# Mutations in a minibinder against Emiliania huxleyi flavodoxin

The target is flavodoxin from Emiliania huxleyi.

Target sequence: MSDAAEMGAHAAAEEMGCGQSDFSVLRRRARDATVEDVLGSDGYIFCGPENLASASGEMLEFFHRSYYDCFDESEASRLAGRPYGLAIAAGSDGSNAARQLERICRGWRLRAVTDTIVHRNGEPQTASAILRAKTCSEDARERCAELGGLVAATVLL

Starting binder sequence: MTKEEYEDYEFARRPVGKALLKLKKTDPRFRGIKIRKGKPRKYPRWKDPVDDDYIIHLKNKNKV

Predicted starting complex, target first:
């Protein structure tokens, strides 16, 4: 999912005539992402799974250590108005994880560029099925590319 | 550019091109943008597990 979203972001920049001197993309695992990267950026795409009817522990850990550092002394978000997109991978649902992350993003006063992508694989929710590495369908990859392009286009205005 | 690299470029360009044209018609902020066919370029083909968590950060280097 995130690879397709990154490709979409680059495609939008090229279609708008923006080269690497005008636009940059930084892809980080949630465990490696920093407040400094967030504060220094103009838009975001969050990609992750639903685990146990929630966002993943790694994604939530990122927000737990980062969330409050993005507000100023007046409790105003330093990120207010910045565009974002959200993509969730799930077995059969994904709506709880999406709702959690959307609420956090609203707290940061981020602006969603489009509806959250929820990709459901439809497989049994057994431990072995959940732990297998997965690729998303071509349609889901196209939706993710569109999402990445929309966020990038908004950033490049 | 290889056939595979060109296919990756075309894969991303099509849905993004449609989305940008729709924005130009429907969002006043985008009304004045010029959409042109960009140069084909090699994109990463790294396939991540769907379940891994990533945050993509985007920076407009012309805004400070």
């Amino acid at each position: 999912m995130s690879d397709a979203a990154e490709m979409g972001a680059h495609a939008a920049a090229e279609e708008m005539g923006c080269g690497q001197s005008d636009f940059s993309v930084l892809r980080r695992r949630a465990r490696d992402a920093t407040v400094e990267d967030v504060l220094g950026s103009d838009g975001y795409i969050f990609c992750g799974p639903e685990n146990l009817a929630s966002a993943s522990g790694e994604m939530l850990e990122f927000f737990h250590r980062s969330y409050y550092d993005c507000f100023d002394e007046s409790e105003a978000s330093r990120l207010a108005g910045r565009p974002y997109g959200l993509a969730i991978a799930a077995g059969s649902d994904g709506s709880n994880a999406a709702r959690q992350l959307e609420r956090i993003c609203r707290g940061w006063r981020l602006r969603a560029v489009t509806d959250t992508i929820v990709h459901r694989n439809g497989e049994p929710q057994t431990a072995s099925a959940i732990l297998r590495a997965k690729t998303c369908s071509e349609d889901a990859r196209e939706r993710c590319a569109e999402l990445g392009g929309l966020v990038a286009a908004t950033v490049l205005l | 550019m290889t056939k595979e690299e060109y296919e990756d470029y075309e894969f991303a360009r099509r849905p993004v091109g449609k989305a940008l044209l729709k924005l130009k018609k429907t969002d006043p902020r985008f009304r004045g943008i010029k959409i042109r066919k960009g140069k084909p370029r090699k994109y990463p083909r790294w396939k991540d597990p769907v379940d891994d968590d990533y945050i993509i950060h985007l920076k407009n280097k012309n805004k400070v």

All structures and binding effects described here are computed predictions, not laboratory measurements.

## R13K, G38D, I55L and I56T

The starting design is the first reference. Its R13 touches target E15, and its G38 grazes target E14 and E15. In the binder's strand, I55 rests against target A30, F46, M59 and F62, and I56 against a patch including target A5 and I45.

Predicted affinity falls sharply, and the variant cannot be placed reliably on the target. Altered strand packing or an aspartate near two glutamates could be responsible, but the effects cannot be separated.

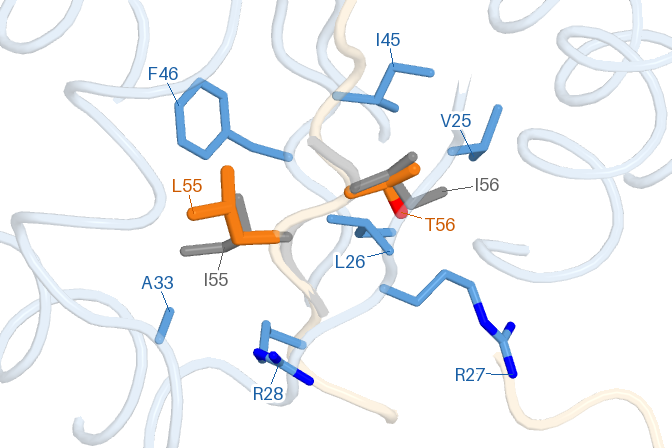
I55L and I56T near target R27, R28, I45 and F46, with old side chains gray, new ones orange and target residues blue. Throughout, dashed lines are the polar contacts of just the one model drawn; some don't hold up in repeat predictions, and the text doesn't count them.

## D53I

Binder D53, just before the strand, hydrogen-bonds to target S56 and the A30 backbone, and lies against target M59 and the similarly charged E58.

With isoleucine, predicted affinity rises, and this variant becomes the reference. I53 keeps the backbone bond and contacts target P49, S56, E58 and M59. Relief of charge repulsion and added nonpolar contact probably outweigh the lost bond to S56.

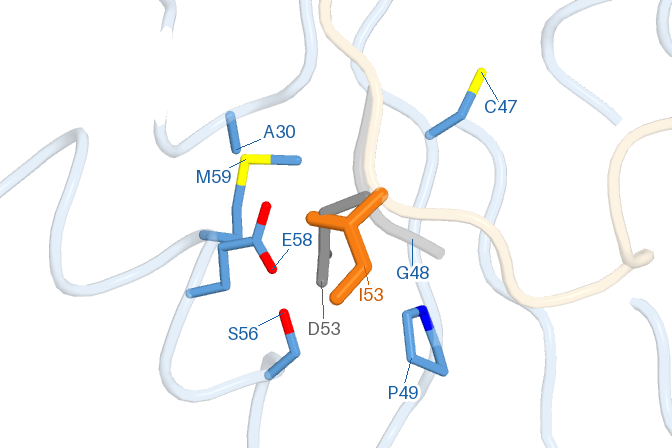
D53I among target A30, P49, S56, E58 and M59.

## R36N and K59Y

Binder R36, in a loop, and K59, in the strand, form backbone hydrogen bonds with target E15 and S24, respectively.

The modelled interaction gets much weaker. Both bonds survive, although binder L20 and G38 lose contact with target E15. Removing positive charges near acidic surfaces may be costly, but neither mutation can be blamed individually.

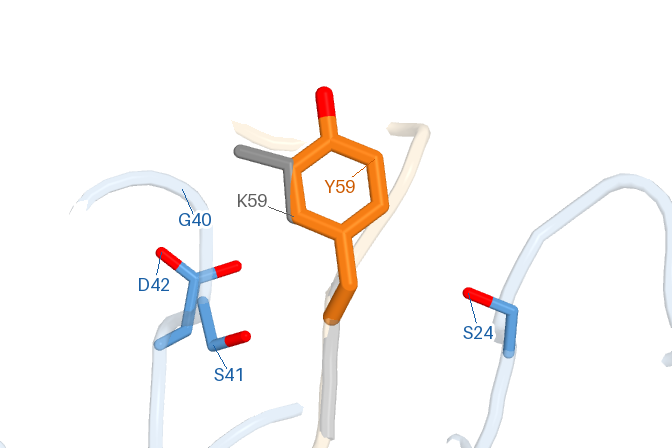
K59Y beside target S24, G40, S41 and D42.

## I55F

Binder I55 pairs with the backbone of target R28 and occupies the hydrophobic site around target F46, M59 and F62.

Phenylalanine is predicted to diminish binding. The pose changes: F55 pairs with target L26 and meets V38 and Y44, where binder H57 sits in the reference. The ring is probably too bulky for the original site, making the strand slip by two residues.

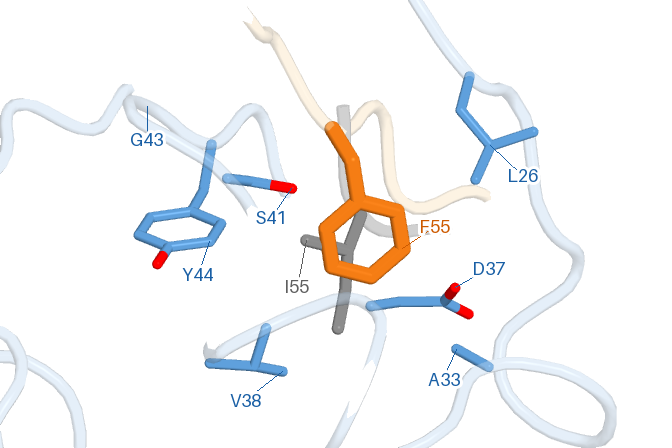
I55F near target L26, V38 and Y44, with the old binder overlaid on the new pose.

## R36K

This mutation preserves the charge of binder R36, whose backbone bonds to target E15.

Predicted affinity is lower. K36 retains the bond and touches target E15 and G17, but in the binder's helix F11 loses target R141 and E142, and A12 loses target M7. The cost may lie in these distant changes.

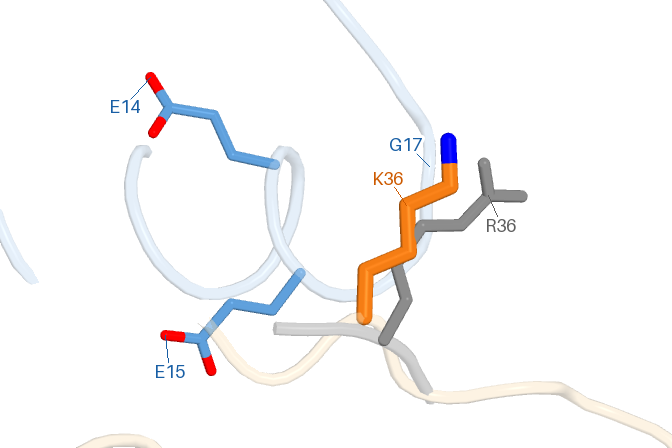
R36K beside target E14, E15 and G17.

## Y54I, I56P, L58A and N62L

Binder Y54 lies along target R27 to R29, I56 pairs with target I45, and L58 nestles among target F23, V25, V151 and V155. Beyond the strand, binder N62 touches target D22.

The variant is far inferior by the score. The strand slides, so that I54 pairs with target I45, P56 meets target F23 and V151, and A58 and L62 reach target L156. Proline lacks the amide hydrogen used in strand pairing, and alanine fills little space, so both may contribute.

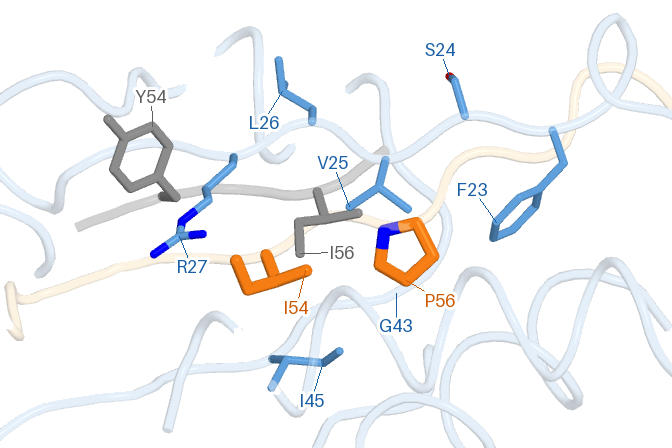
I56P and Y54I near target F23, R27 and I45, with the old binder overlaid on the new pose.

## I56V

Binder I56, which touches target S2, A5, E6, R27 and I45, is shortened by one carbon.

Predicted affinity is essentially unchanged, and the reference keeps isoleucine. V56 gives up target A5 and E6 but holds its other partners and the backbone pairing, suggesting that a smaller β-branched hydrophobic residue suffices.

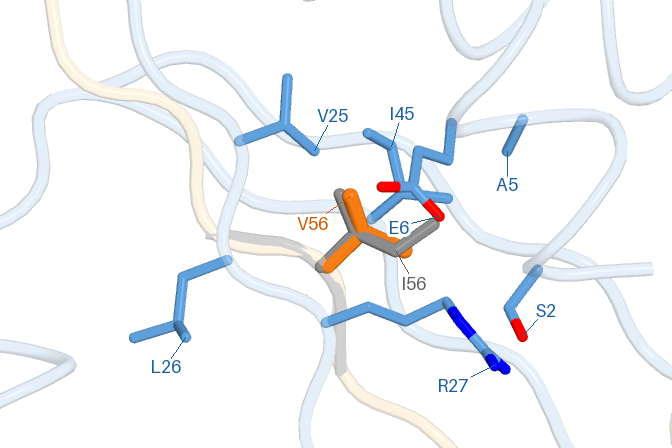
I56V among target S2, A5, E6, R27 and I45.

## K37M

Binder K37 is a loop residue in only glancing contact with target E15.

With methionine, the modelled interaction gets weaker. M37 is equally peripheral; binder G38 loses its backbone bond to target E15, while binder R13 gains a salt bridge there. The contacts at position 37 itself do not explain the decline.

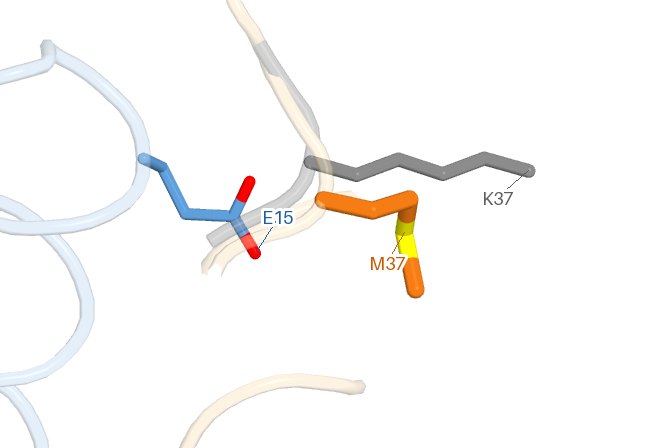
K37M beside target E15.

## F30Y

A hydroxyl is added to binder F30, a loop residue lying on target A153, T154 and L157.

Predicted affinity falls. Y30 still touches target A153 and L157 and now hydrogen-bonds to T154. That bond may not repay the cost of taking a polar group out of water at a largely nonpolar site.

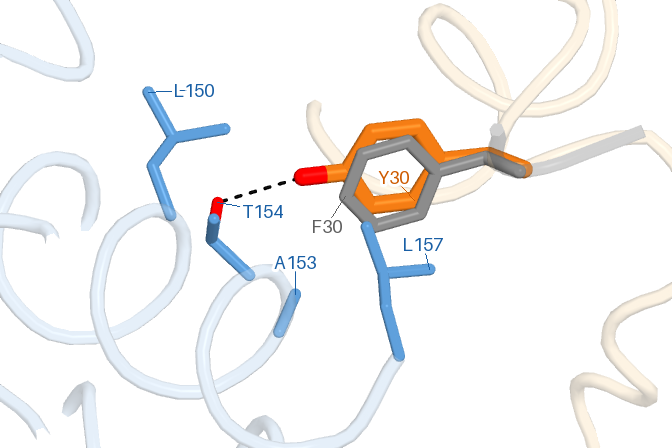
F30Y among target L150, A153, T154 and L157.

## A12V, R36K, R41V and W46L

In the binder's helix, A12 touches target M7. In its loop, R36 bonds to the target E15 backbone, R41 forms a salt bridge with target E14, and W46 contacts target D3, E6 and R27.

The combination is predicted to boost binding and joins D53I in the reference. V12 spans target M7 and A145, L46 meets target D3, M7 and R141, V41 touches target E14 without the salt bridge, and K36 keeps its backbone bond. Better packing around target M7 is a plausible cause, though no mutation can be credited singly, and R36K alone is unfavorable.

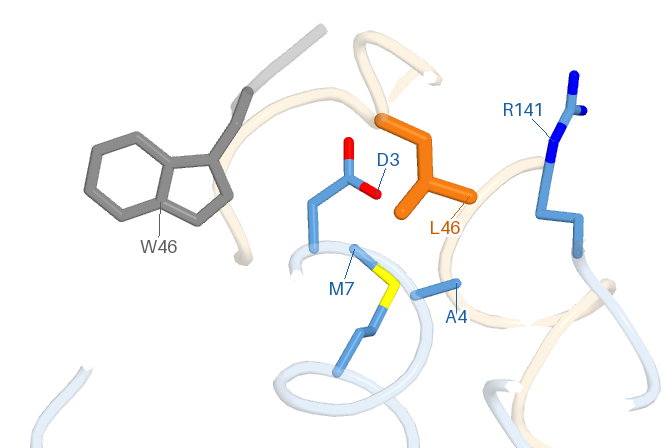
W46L near target D3, A4, M7 and R141, with the old binder overlaid on the new pose.

## Y54V and K61S

Binder Y54 contacts target S2 and R27 to R29 and pairs with target C47. Binder K61, just past the strand, runs along target Q20 to S24.

Predicted affinity is much lower. The strand shifts, putting V54 against target I45 in the usual place of binder I56, while S61 only brushes target D22. The longer side chains may help hold the strand in register.

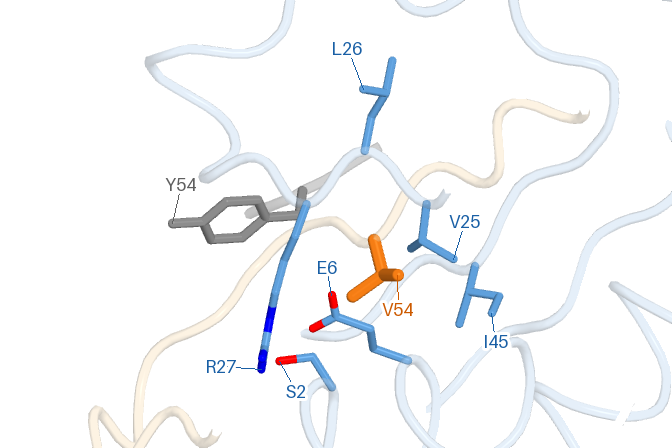
Y54V near target S2, E6, R27 and I45, with the old binder overlaid on the new pose.

## K37R and K61M

Binder K37 scarcely reaches target E15, whereas binder K61 lies on target S21 to S24 and bonds to the Q20 and D22 backbones.

The variant is about level by the score and is not carried forward. R37 remains marginal, and M61 loses only the bond to target Q20. Length may matter more than charge at position 61, although the two mutations could offset each other.

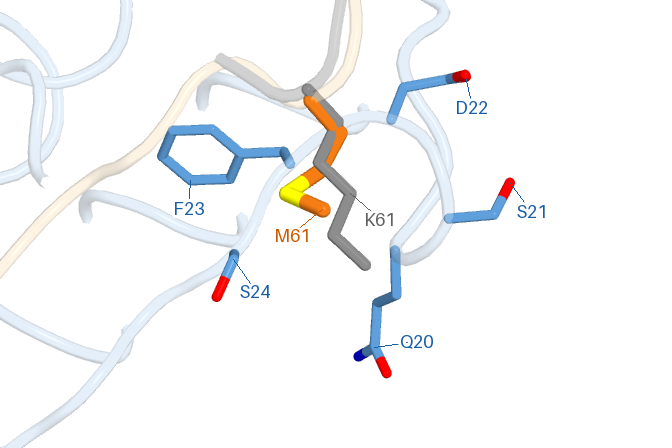
K61M alongside target Q20 to S24.

## Y54V

Here binder Y54, which covers target S2 and R27 to R29 and pairs with target C47, is replaced on its own.

Predicted affinity falls steeply. V54 retains only target S2 and R27, and the backbone bond disappears. This mutation therefore suffices for a large loss without K61S, probably because valine cannot match the broad surface of the ring.

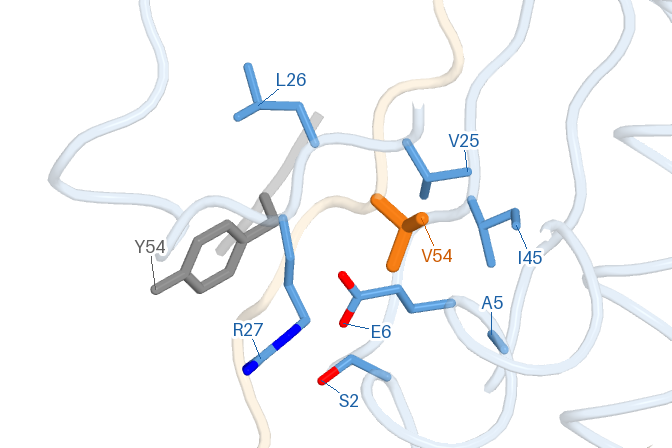
Y54V with target S2, A5, R27 and I45, the old binder overlaid on the new pose.

## P15D, A19E, V41F and D52Y

In the binder's helix, P15 touches target E142 and A19 skims target L150. In its loop, V41 contacts target E14, while D52 hydrogen-bonds to target S2 and forms a salt bridge with target R27.

These mutations are predicted to diminish binding greatly, and no dependable pose emerges. New carboxylates facing an acidic target helix and loss of the salt bridge are possible causes, without contacts to confirm either.

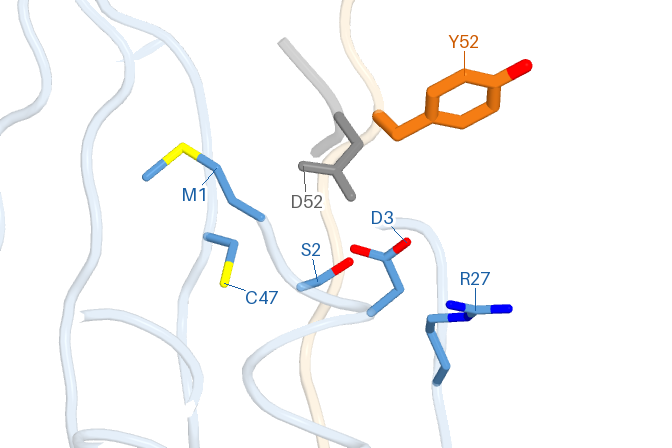
D52Y near target M1, S2, D3, R27 and C47.

## G17R and I35L

Binder G17, in the helix, and I35, in the following loop, both make minimal contact with target E15.

The modelled interaction gets stronger, and both mutations enter the reference. R17 forms a salt bridge with target E15, and L35 settles against target M16. Each suits its partner chemically, and either or both may supply the gain.

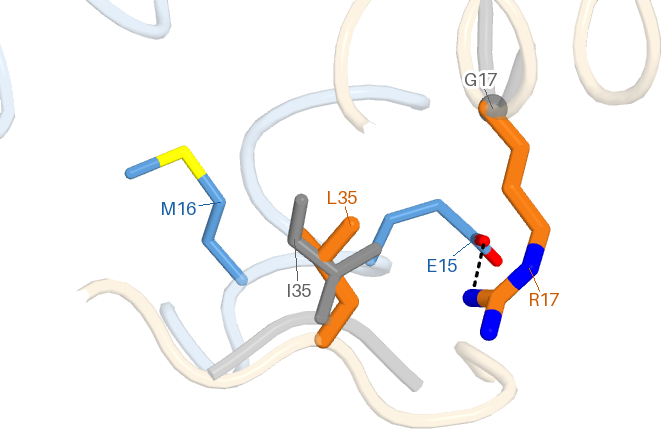
G17R and I35L beside target E15 and M16.

## R13E, L20F, P44Q and K63P

In the binder's helix, R13 forms a salt bridge with target E15 and L20 touches target A12. In its loops, P44 grazes target M7 and K63 bonds to the target V155 backbone.

By the score, this variant is greatly inferior. F20 reaches target A12, E15, M16 and A153, but Q44 and P63 have no stable partners. E13 puts a negative charge beside target E15, against which binder R17 no longer packs. Repulsion is a likely contributor, though it is not isolated.

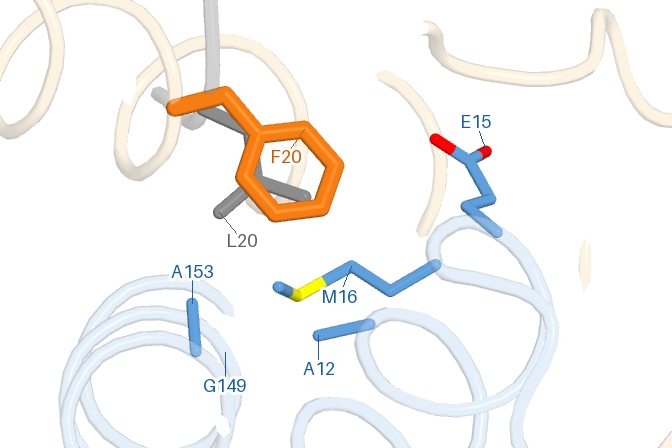
L20F among target A12, E15, M16 and A153.

## I55F in the current reference

Binder I55 still pairs with target R28 and contacts target A30, F46, M59 and F62, now with the helix and loop mutations in place.

With phenylalanine, predicted affinity is far lower. F55 again moves to pair with target L26, beside V38 and Y44. The same slip in two backgrounds supports the inference that the original site cannot accommodate the ring.

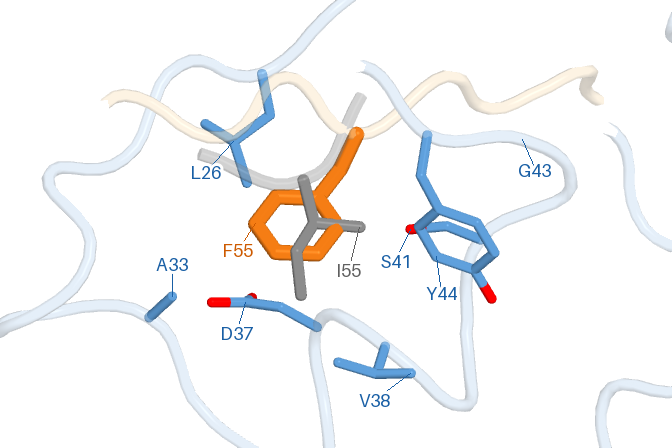
I55F near target L26, D37, V38 and Y44, with the old binder overlaid on the new pose.

## The final design: A12V, G17R, I35L, R36K, R41V, W46L and D53I

The best design overall carries these mutations, and its predicted affinity is much higher than that of the starting binder. Its interface is modelled with confidence.

Final binder sequence: MTKEEYEDYEFVRRPVRKALLKLKKTDPRFRGIKLKKGKPVKYPRLKDPVDDIYIIHLKNKNKV

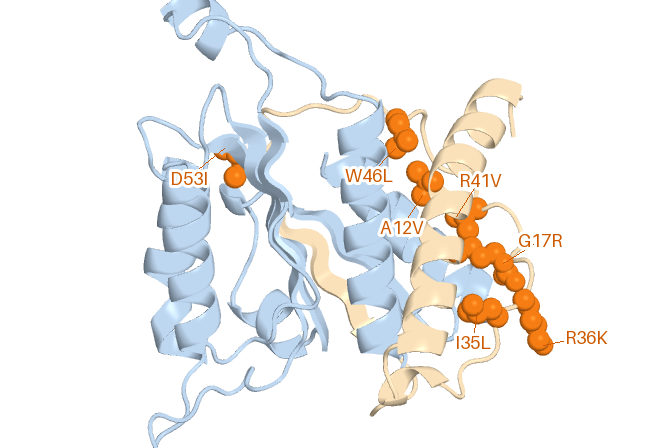
The final complex, with the target pale blue, the binder pale orange and side chains that differ from the start as orange spheres.

## What the predictions favor

The predictions favor a binder strand, Y54 to N60, that bonds to the target backbone and holds its register. Of the residues tried, tyrosine fares best at binder position 54, along target R27 to R29, and isoleucine at 55, against target F46, M59 and F62. Position 56 accepts isoleucine or valine, and 53 prefers isoleucine to an acid beside target E58. Binder L58 fills a hydrophobic site and position 61 appears to suit a long side chain, although neither is varied alone.

Outside the strand, the favored design offers aliphatic side chains at binder positions 12 and 46 to target M7, and at 35 to target M16. Its arginines at 13 and 17 complement target E15. These preferences are inferred from combined mutations, whereas single mutations support phenylalanine over tyrosine at binder position 30 and lysine over methionine at 37.

The predictions argue against a ring at binder position 55 and a small side chain at 54. More tentatively, they disfavor proline within the strand and acidic residues facing the target's glutamate-rich helices.